Shaping a minibinder for a DUF3052 domain-containing protein

The binder covers a surface of strands, neighbouring helices and loops on its target, a DUF3052 domain-containing protein from the TACK group. Hydrophobic side chains lie along the strands, with many lysines and arginines around them.

Target sequence: MQHVEAAPLHQKLGIRSGYTVSLVGAPPGFRQTLGELPENVVLRDGVRSQSNLTLWFARSRTELEERLQRMKVFSKNAGLWIIWPKQTSKLQTDLGQPVVREAGIAAGMVDFKICSIDATWSGLRFTLREKPALPKPARQR

The binder has 80 residues and three helices.

Starting sequence: SIEFDSPDEAAAYGYYLARDGGGVEEAFEELVRLAMHNMFEDVDDEDDPDAPTPEQRREEEREFREVLREMFDEYLEAYQ

This is the structural model for those sequences.
Amino acid sequence: MQHVEAAPLHQKLGIRSGYTVSLVGAPPGFRQTLGELPENVVLRDGVRSQSNLTLWFARSRTELEERLQRMKVFSKNAGLWIIWPKQTSKLQTDLGQPVVREAGIAAGMVDFKICSIDATWSGLRFTLREKPALPKPARQR
Amino acid sequence: SIEFDSPDEAAAYGYYLARDGGGVEEAFEELVRLAMHNMFEDVDDEDDPDAPTPEQRREEEREFREVLREMFDEYLEAYQ
Repeated sequence: MQHVEAAPLHQKLGIRSGYTVSLVGAPPGFRQTLGELPENVVLRDGVRSQSNLTLWFARSRTELEERLQRMKVFSKNAGLWIIWPKQTSKLQTDLGQPVVREAGIAAGMVDFKICSIDATWSGLRFTLREKPALPKPARQR
Repeated sequence: SIEFDSPDEAAAYGYYLARDGGGVEEAFEELVRLAMHNMFEDVDDEDDPDAPTPEQRREEEREFREVLREMFDEYLEAYQ
């Protein structure tokens, strides 16, 4: 049996050195799931202004619809991961990728990355559509 | 691999490819290729019941491509 090395979860999520990361509704043990993090990363529970990245664990369509505009506002200049339970998990959910994607787009955001977080959770990363600016060159891994 | 933190970064990359002597449509196709790679590289879902159907995936990709086109065109207009 061969093992295939996967990228660390923090890399998949785009967590970088020096980031403040807001965890909203994270399950017990999620910090252990993240494992070792880049230097100077700060994890904060709850919705926080000035975070570089927000990880929002949403559990139902009702929750998604009721909170999305607020989560978008707090994630204005940052990435927003909307994370939902896989149907194979023990958590019952009426969420799935098409539902989450449609909601984020309807709120005026653009999705650009899908990630399997672990056996229980899937995620989709959104950002706000921005006016053009001459950017830095693309990052190399 | 080239990484993007947003679709805006991919569109800007395409703009630089076009400005630096590439064909405009070739630059767009390259930014799309890179953005699609970034979108799907960490999916582990071949048998995932949460995954979209093939028809849904094609529609998602078409819509994402349209957004990339809009952003790319905005860069071309802004920095002629």

All structures and effects on binding here come from computation, not experiment. Each step changes binder residues in the reference, meaning the best design so far, and is judged against it.

1. Q: Do glycine in place of Pro49 and tyrosine in place of Phe64 weaken the interaction? A: No, it is predicted to tighten, and both changes enter the reference. In helix 3, Tyr64 keeps the contact with target Phe112 and adds Val110. Loop residue 49 leaves target Thr88 and only grazes Gln87. Neither change can be credited alone.

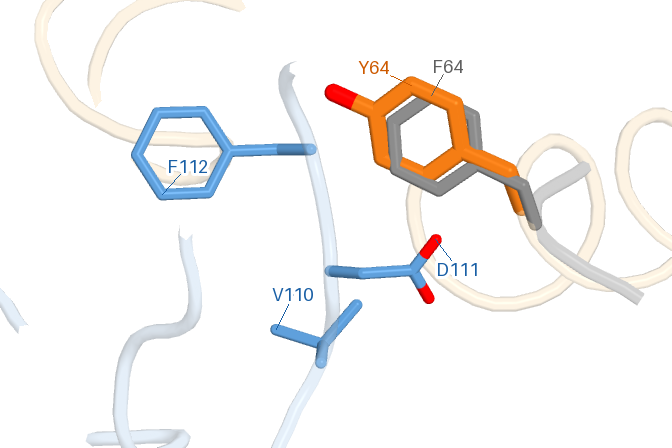
Tyrosine in place of Phe64 near target Val110, Asp111 and Phe112, with the old side chain gray, the new orange and target residues blue. In every panel, a dashed line is a polar contact in that particular model; the text counts only contacts that most of the models share.

2. Q: Is binding increased, decreased or unchanged with methionine in place of Val43? A: Increased, by prediction, so Met43 joins the reference. Both loop side chains rest against target Ile114. Flexible methionine may fit that hydrophobic spot better, though the contacts show no clear cause.

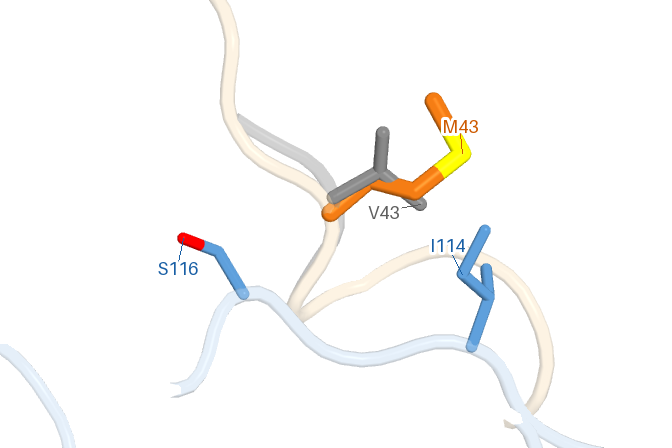
Methionine in place of Val43, near target Ile114 and Ser116.

3. Q: Tryptophan in place of Met71: good idea or bad idea? A: Neither, really. Modelled binding holds steady, and the reference stands. This helix 3 position trades target Arg129 for Lys131 and Pro132, while binder Ala12 and Tyr16 lose target Pro135. Gains and losses may cancel.

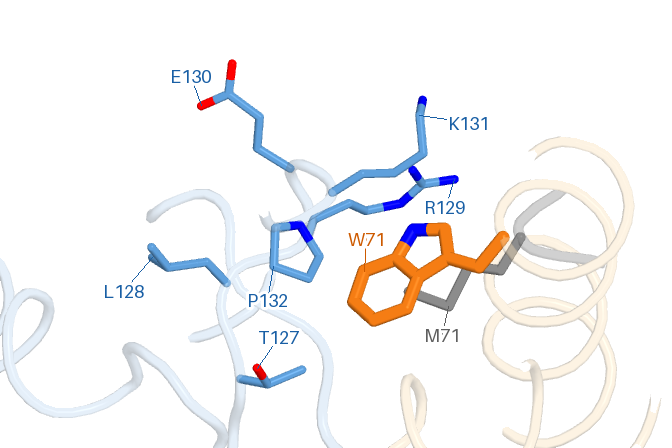
Tryptophan in place of Met71, near target Arg129, Lys131 and Pro132.

4. Q: What do serine in place of Asp5 and arginine in place of Glu74 do to affinity? A: They lower predicted affinity and are dropped. In the opening loop, residue 5 trades salt bridges with target Arg16 and Arg125 for a hydrogen bond to Arg16. In helix 3, residue 74 loses its bridge to target Arg129 and meets Lys131, Pro132 and Leu134 instead. Removing acids probably suits this basic surface poorly.

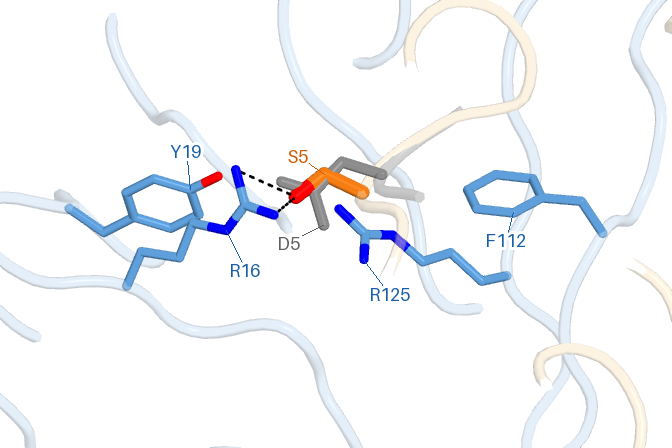
Serine in place of Asp5, near target Arg16 and Arg125.

5. Q: Briefly, what is the expected effect of phenylalanine in place of Met71? A: It is expected to diminish binding, so Met71 stays. Either residue lies against target Arg129. Elsewhere, binder Asp50 loses a hydrogen bond to target Trp84, but the local contacts leave the decline unexplained.

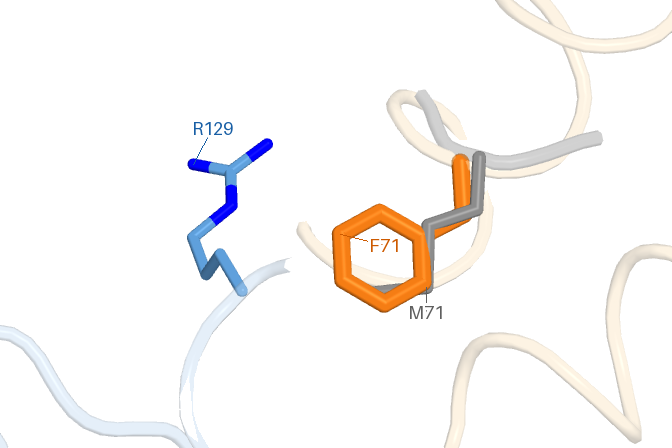
Phenylalanine in place of Met71, near target Arg129.

6. Q: Does glutamate in place of Tyr64 make a better or a worse binder? A: A far worse one in the prediction, so Tyr64 stays. The ring's contact with target Phe112 disappears. Glutamate forms a salt bridge with target Arg101 but sits close to the negative Asp111. Lost aromatic packing and charge repulsion probably outweigh the new bridge.

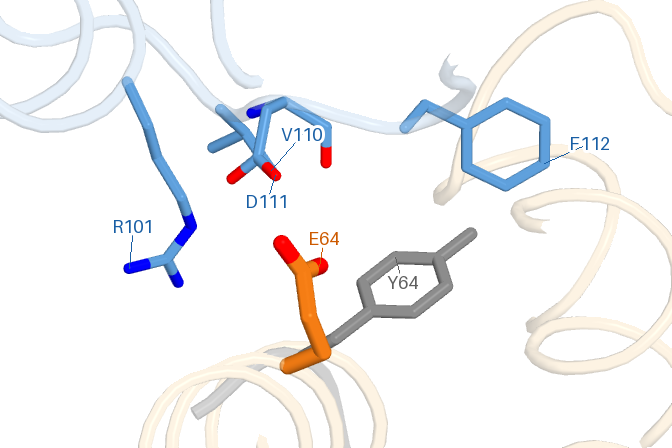
Glutamate in place of Tyr64, near target Arg101, Asp111 and Phe112.

7. Q: Do glycine in place of Asp42 and glutamate in place of Asp44 weaken the interaction? A: Yes, the modelled interaction weakens, and neither loop change is kept. Gly42 retains a backbone hydrogen bond to target Ser116 but loses the Lys113 salt bridge and packing against Lys12 and Cys115. Residue 44 switches its bridge from target Lys86 to Lys12. The missing side chain is a plausible but unisolated cause.

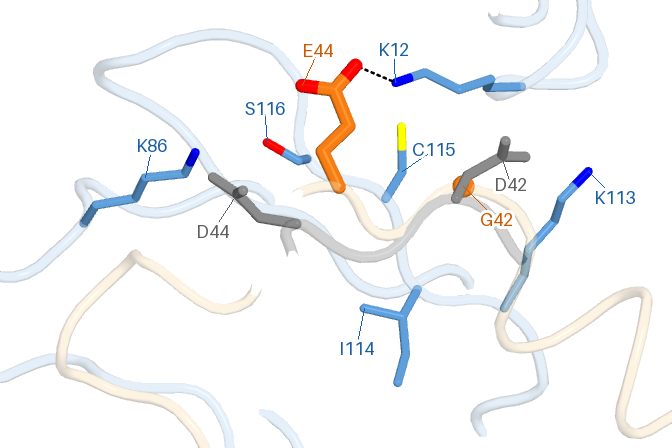
Glycine in place of Asp42 and glutamate in place of Asp44, near target Lys12, Lys86, Lys113 and Ser116.

8. Q: How would you classify binding with serine in place of Glu60: increased, decreased or unchanged? A: Essentially unchanged, as computed, so the reference stands. In helix 3, glutamate hydrogen-bonds to target Gln97 and leans on Arg101. Serine hydrogen-bonds to Arg101 instead, perhaps an even exchange.

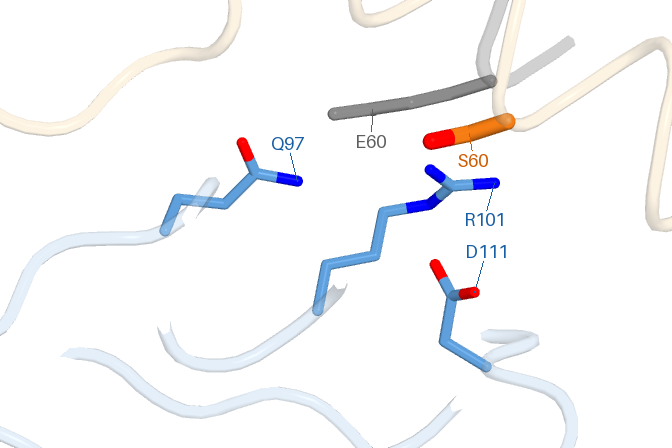
Serine in place of Glu60, near target Gln97 and Arg101.

9. Q: Histidine in place of Asp44 and glutamine in place of Asp48: good idea or bad? A: Bad idea; predicted binding drops, and both aspartates stay. His44 still touches target Ser116 but lacks the Lys86 salt bridge, while Gln48 leaves Lys86 and merely brushes Gln87 and Thr88. That lysine may favor some negative charge in this binder loop.

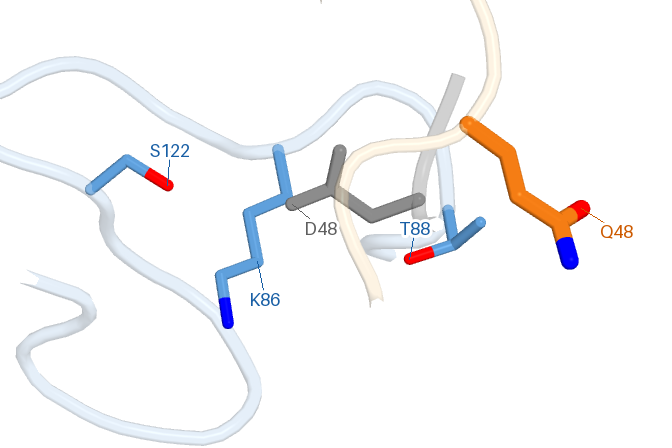
Glutamine in place of Asp48, near target Lys86 and Thr88.

10. Q: What does histidine in place of Ala12 do to affinity? A: Nothing meaningful; computed affinity holds steady, as does the reference. Alanine in helix 1 touches target Pro135, whereas histidine finds no lasting partner, suggesting that this contact contributes little.

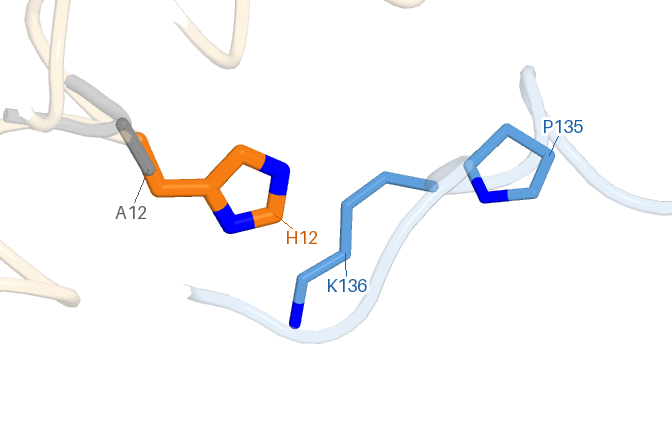
Histidine in place of Ala12, near target Pro135 and Lys136.

11. Q: In short, what should we expect from glutamate in place of Pro7? A: Diminished binding is expected, so Pro7 stays. Proline in helix 1 nestles against target Phe112 and Thr127. Glutamate touches Val110 and Phe112 and hydrogen-bonds to Thr127, but binder Tyr64 loses target Phe112. A charge may disturb this hydrophobic patch.

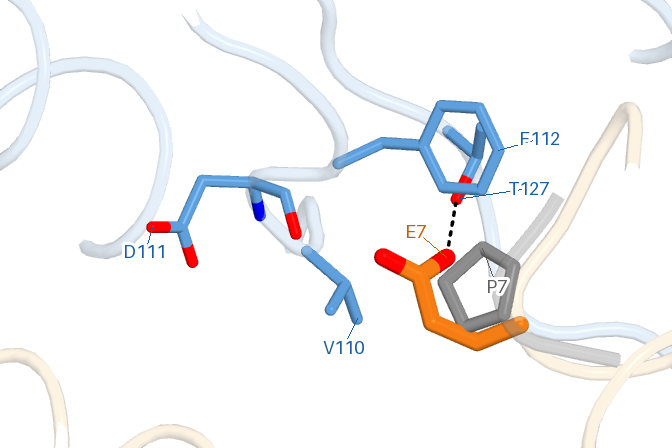
Glutamate in place of Pro7, near target Val110, Phe112 and Thr127.

12. Q: Would you judge the binder better or worse with glutamate in place of Asp50? A: Neither; it is predicted to stay comparable, and Asp50 remains. The longer loop residue gives up hydrogen bonds to target Trp84 and Gln97 for one to Gln87 and contact with Gly96, which may compensate.

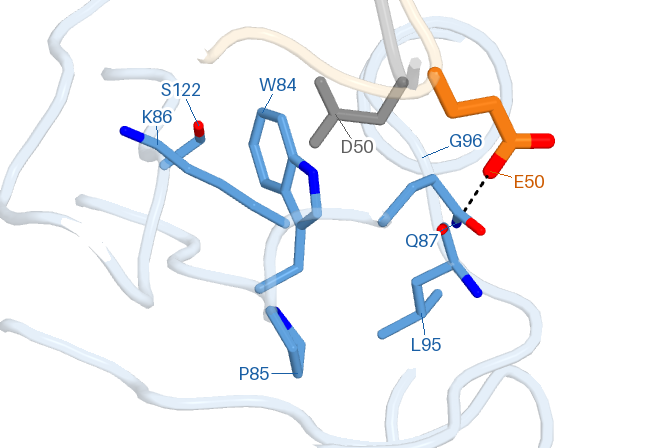
Glutamate in place of Asp50, near target Trp84, Gln87 and Gly96.

13. Q: Does tyrosine in place of Glu60 weaken the interaction? A: Yes, by prediction, and the reference stands. Like glutamate, tyrosine hydrogen-bonds to target Gln97 and lies against Arg101, so the ring gains no new partner. Meanwhile binder Asp44 loses target Lys86 and Ser116, possibly a cost with nothing to offset it.

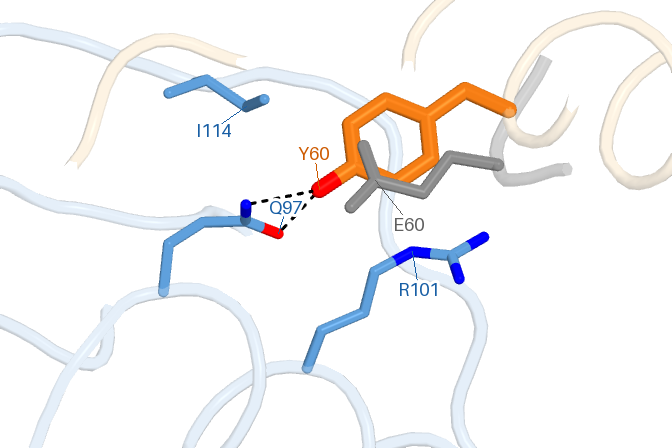
Tyrosine in place of Glu60, near target Gln97, Arg101 and Ile114.

14. Q: Is binding increased, decreased or unchanged with tryptophan in place of Glu60? A: Increased, as modelled, and Trp60 enters the reference. It gives up the hydrogen bond but packs against target Gln97 and Arg101 and reaches Ile114 and Leu124. Glutamate, serine and tyrosine all miss these hydrophobic strand residues, so the larger ring's reach probably explains the gain.

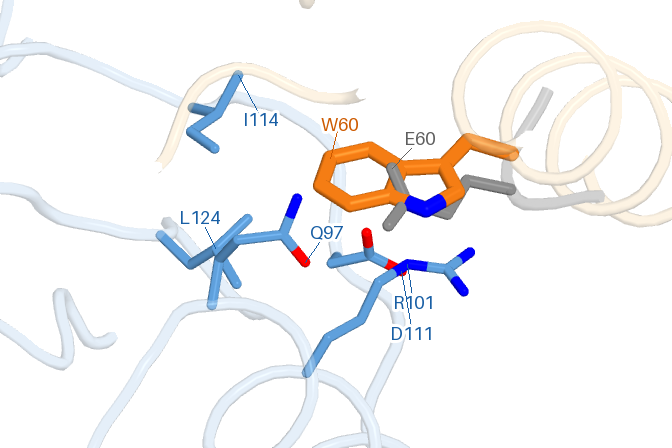
Tryptophan in place of Glu60, near target Gln97, Arg101, Ile114 and Leu124.

15. Q: Aspartate in place of Glu3 and phenylalanine in place of Gln56: good idea or bad? A: Bad idea; predicted binding falls sharply, and neither is kept. In the opening loop, residue 3 loses its backbone hydrogen bond to target Arg139 and its bridge to Arg141, only skimming Gln11 and Arg16. In helix 3, Phe56 replaces a hydrogen bond to target Gln97 with packing against Gln97 and Arg101. Either change could be responsible.

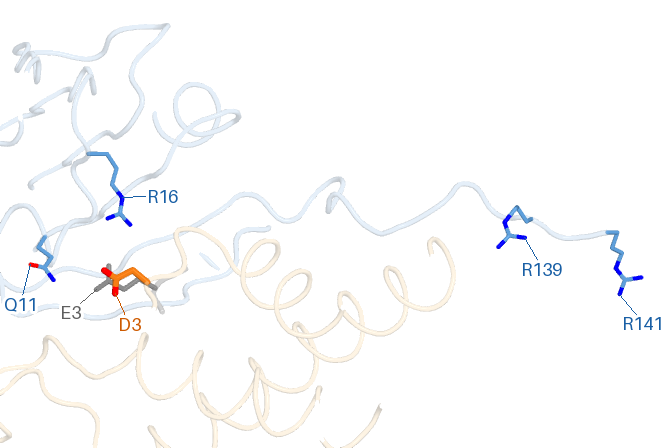
Aspartate in place of Glu3, with target Gln11, Arg16, Arg139 and Arg141.

16. Q: What do alanine in place of Glu3 and glutamate in place of Val67 do to affinity? A: Nothing meaningful is predicted, so the reference stands. Ala3 loses the bridge to target Arg141 but keeps the backbone bond to Arg139, and residue 67 in helix 3 still touches target Val110. That backbone bond may matter more than the charge, though paired changes leave this uncertain.

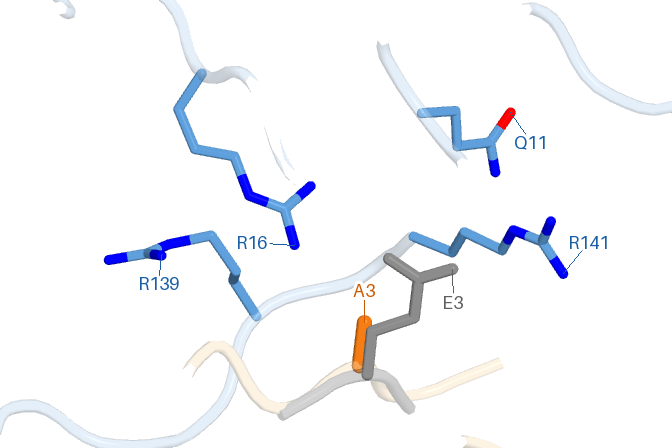
Alanine in place of Glu3, with target Arg139 and Arg141.

The best design comes from step 14. It carries Met43, Gly49, Trp60 and Tyr64, and is predicted to bind far better than the start.

Final sequence: SIEFDSPDEAAAYGYYLARDGGGVEEAFEELVRLAMHNMFEDMDDEDDGDAPTPEQRREWEREYREVLREMFDEYLEAYQ

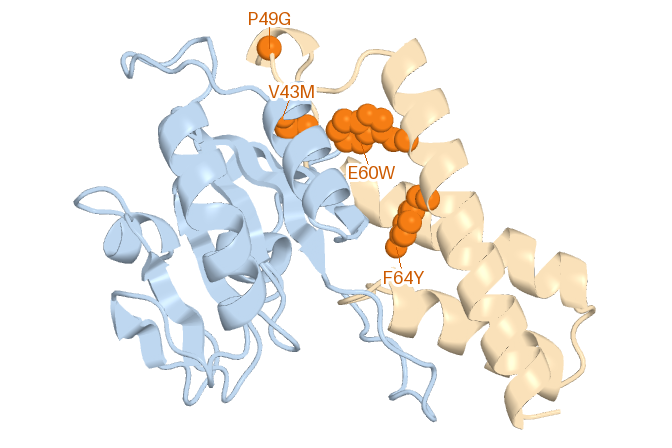
The final complex, with the target pale blue, the binder pale orange and side chains that differ from the start as orange spheres.

The predictions favor hydrophobic side chains over the target's strands: methionine at binder position 43 against target Ile114, and tryptophan at 60 reaching Ile114 and Leu124. Against target Phe112, they favor keeping proline at 7 and an aromatic ring at 64. Tyrosine there brings a gain together with Gly49, whose own share is unknown.

Around this core, they favor acids facing basic residues: binder Asp5 by target Arg16 and Arg125, binder Asp42 by target Lys113, binder Asp44 or Asp48 by target Lys86, and perhaps binder Glu74 by target Arg129. The hydrogen bonds from binder residue 3's backbone and from Gln56 also seem worth preserving. All this outer evidence comes from paired changes.

The predictions disfavor glutamate at binder positions 7 and 64, phenylalanine at 71, tyrosine at 60 and removing those acids in pairs. Extra bulk seems most useful where it reaches the target's hydrophobic strand residues.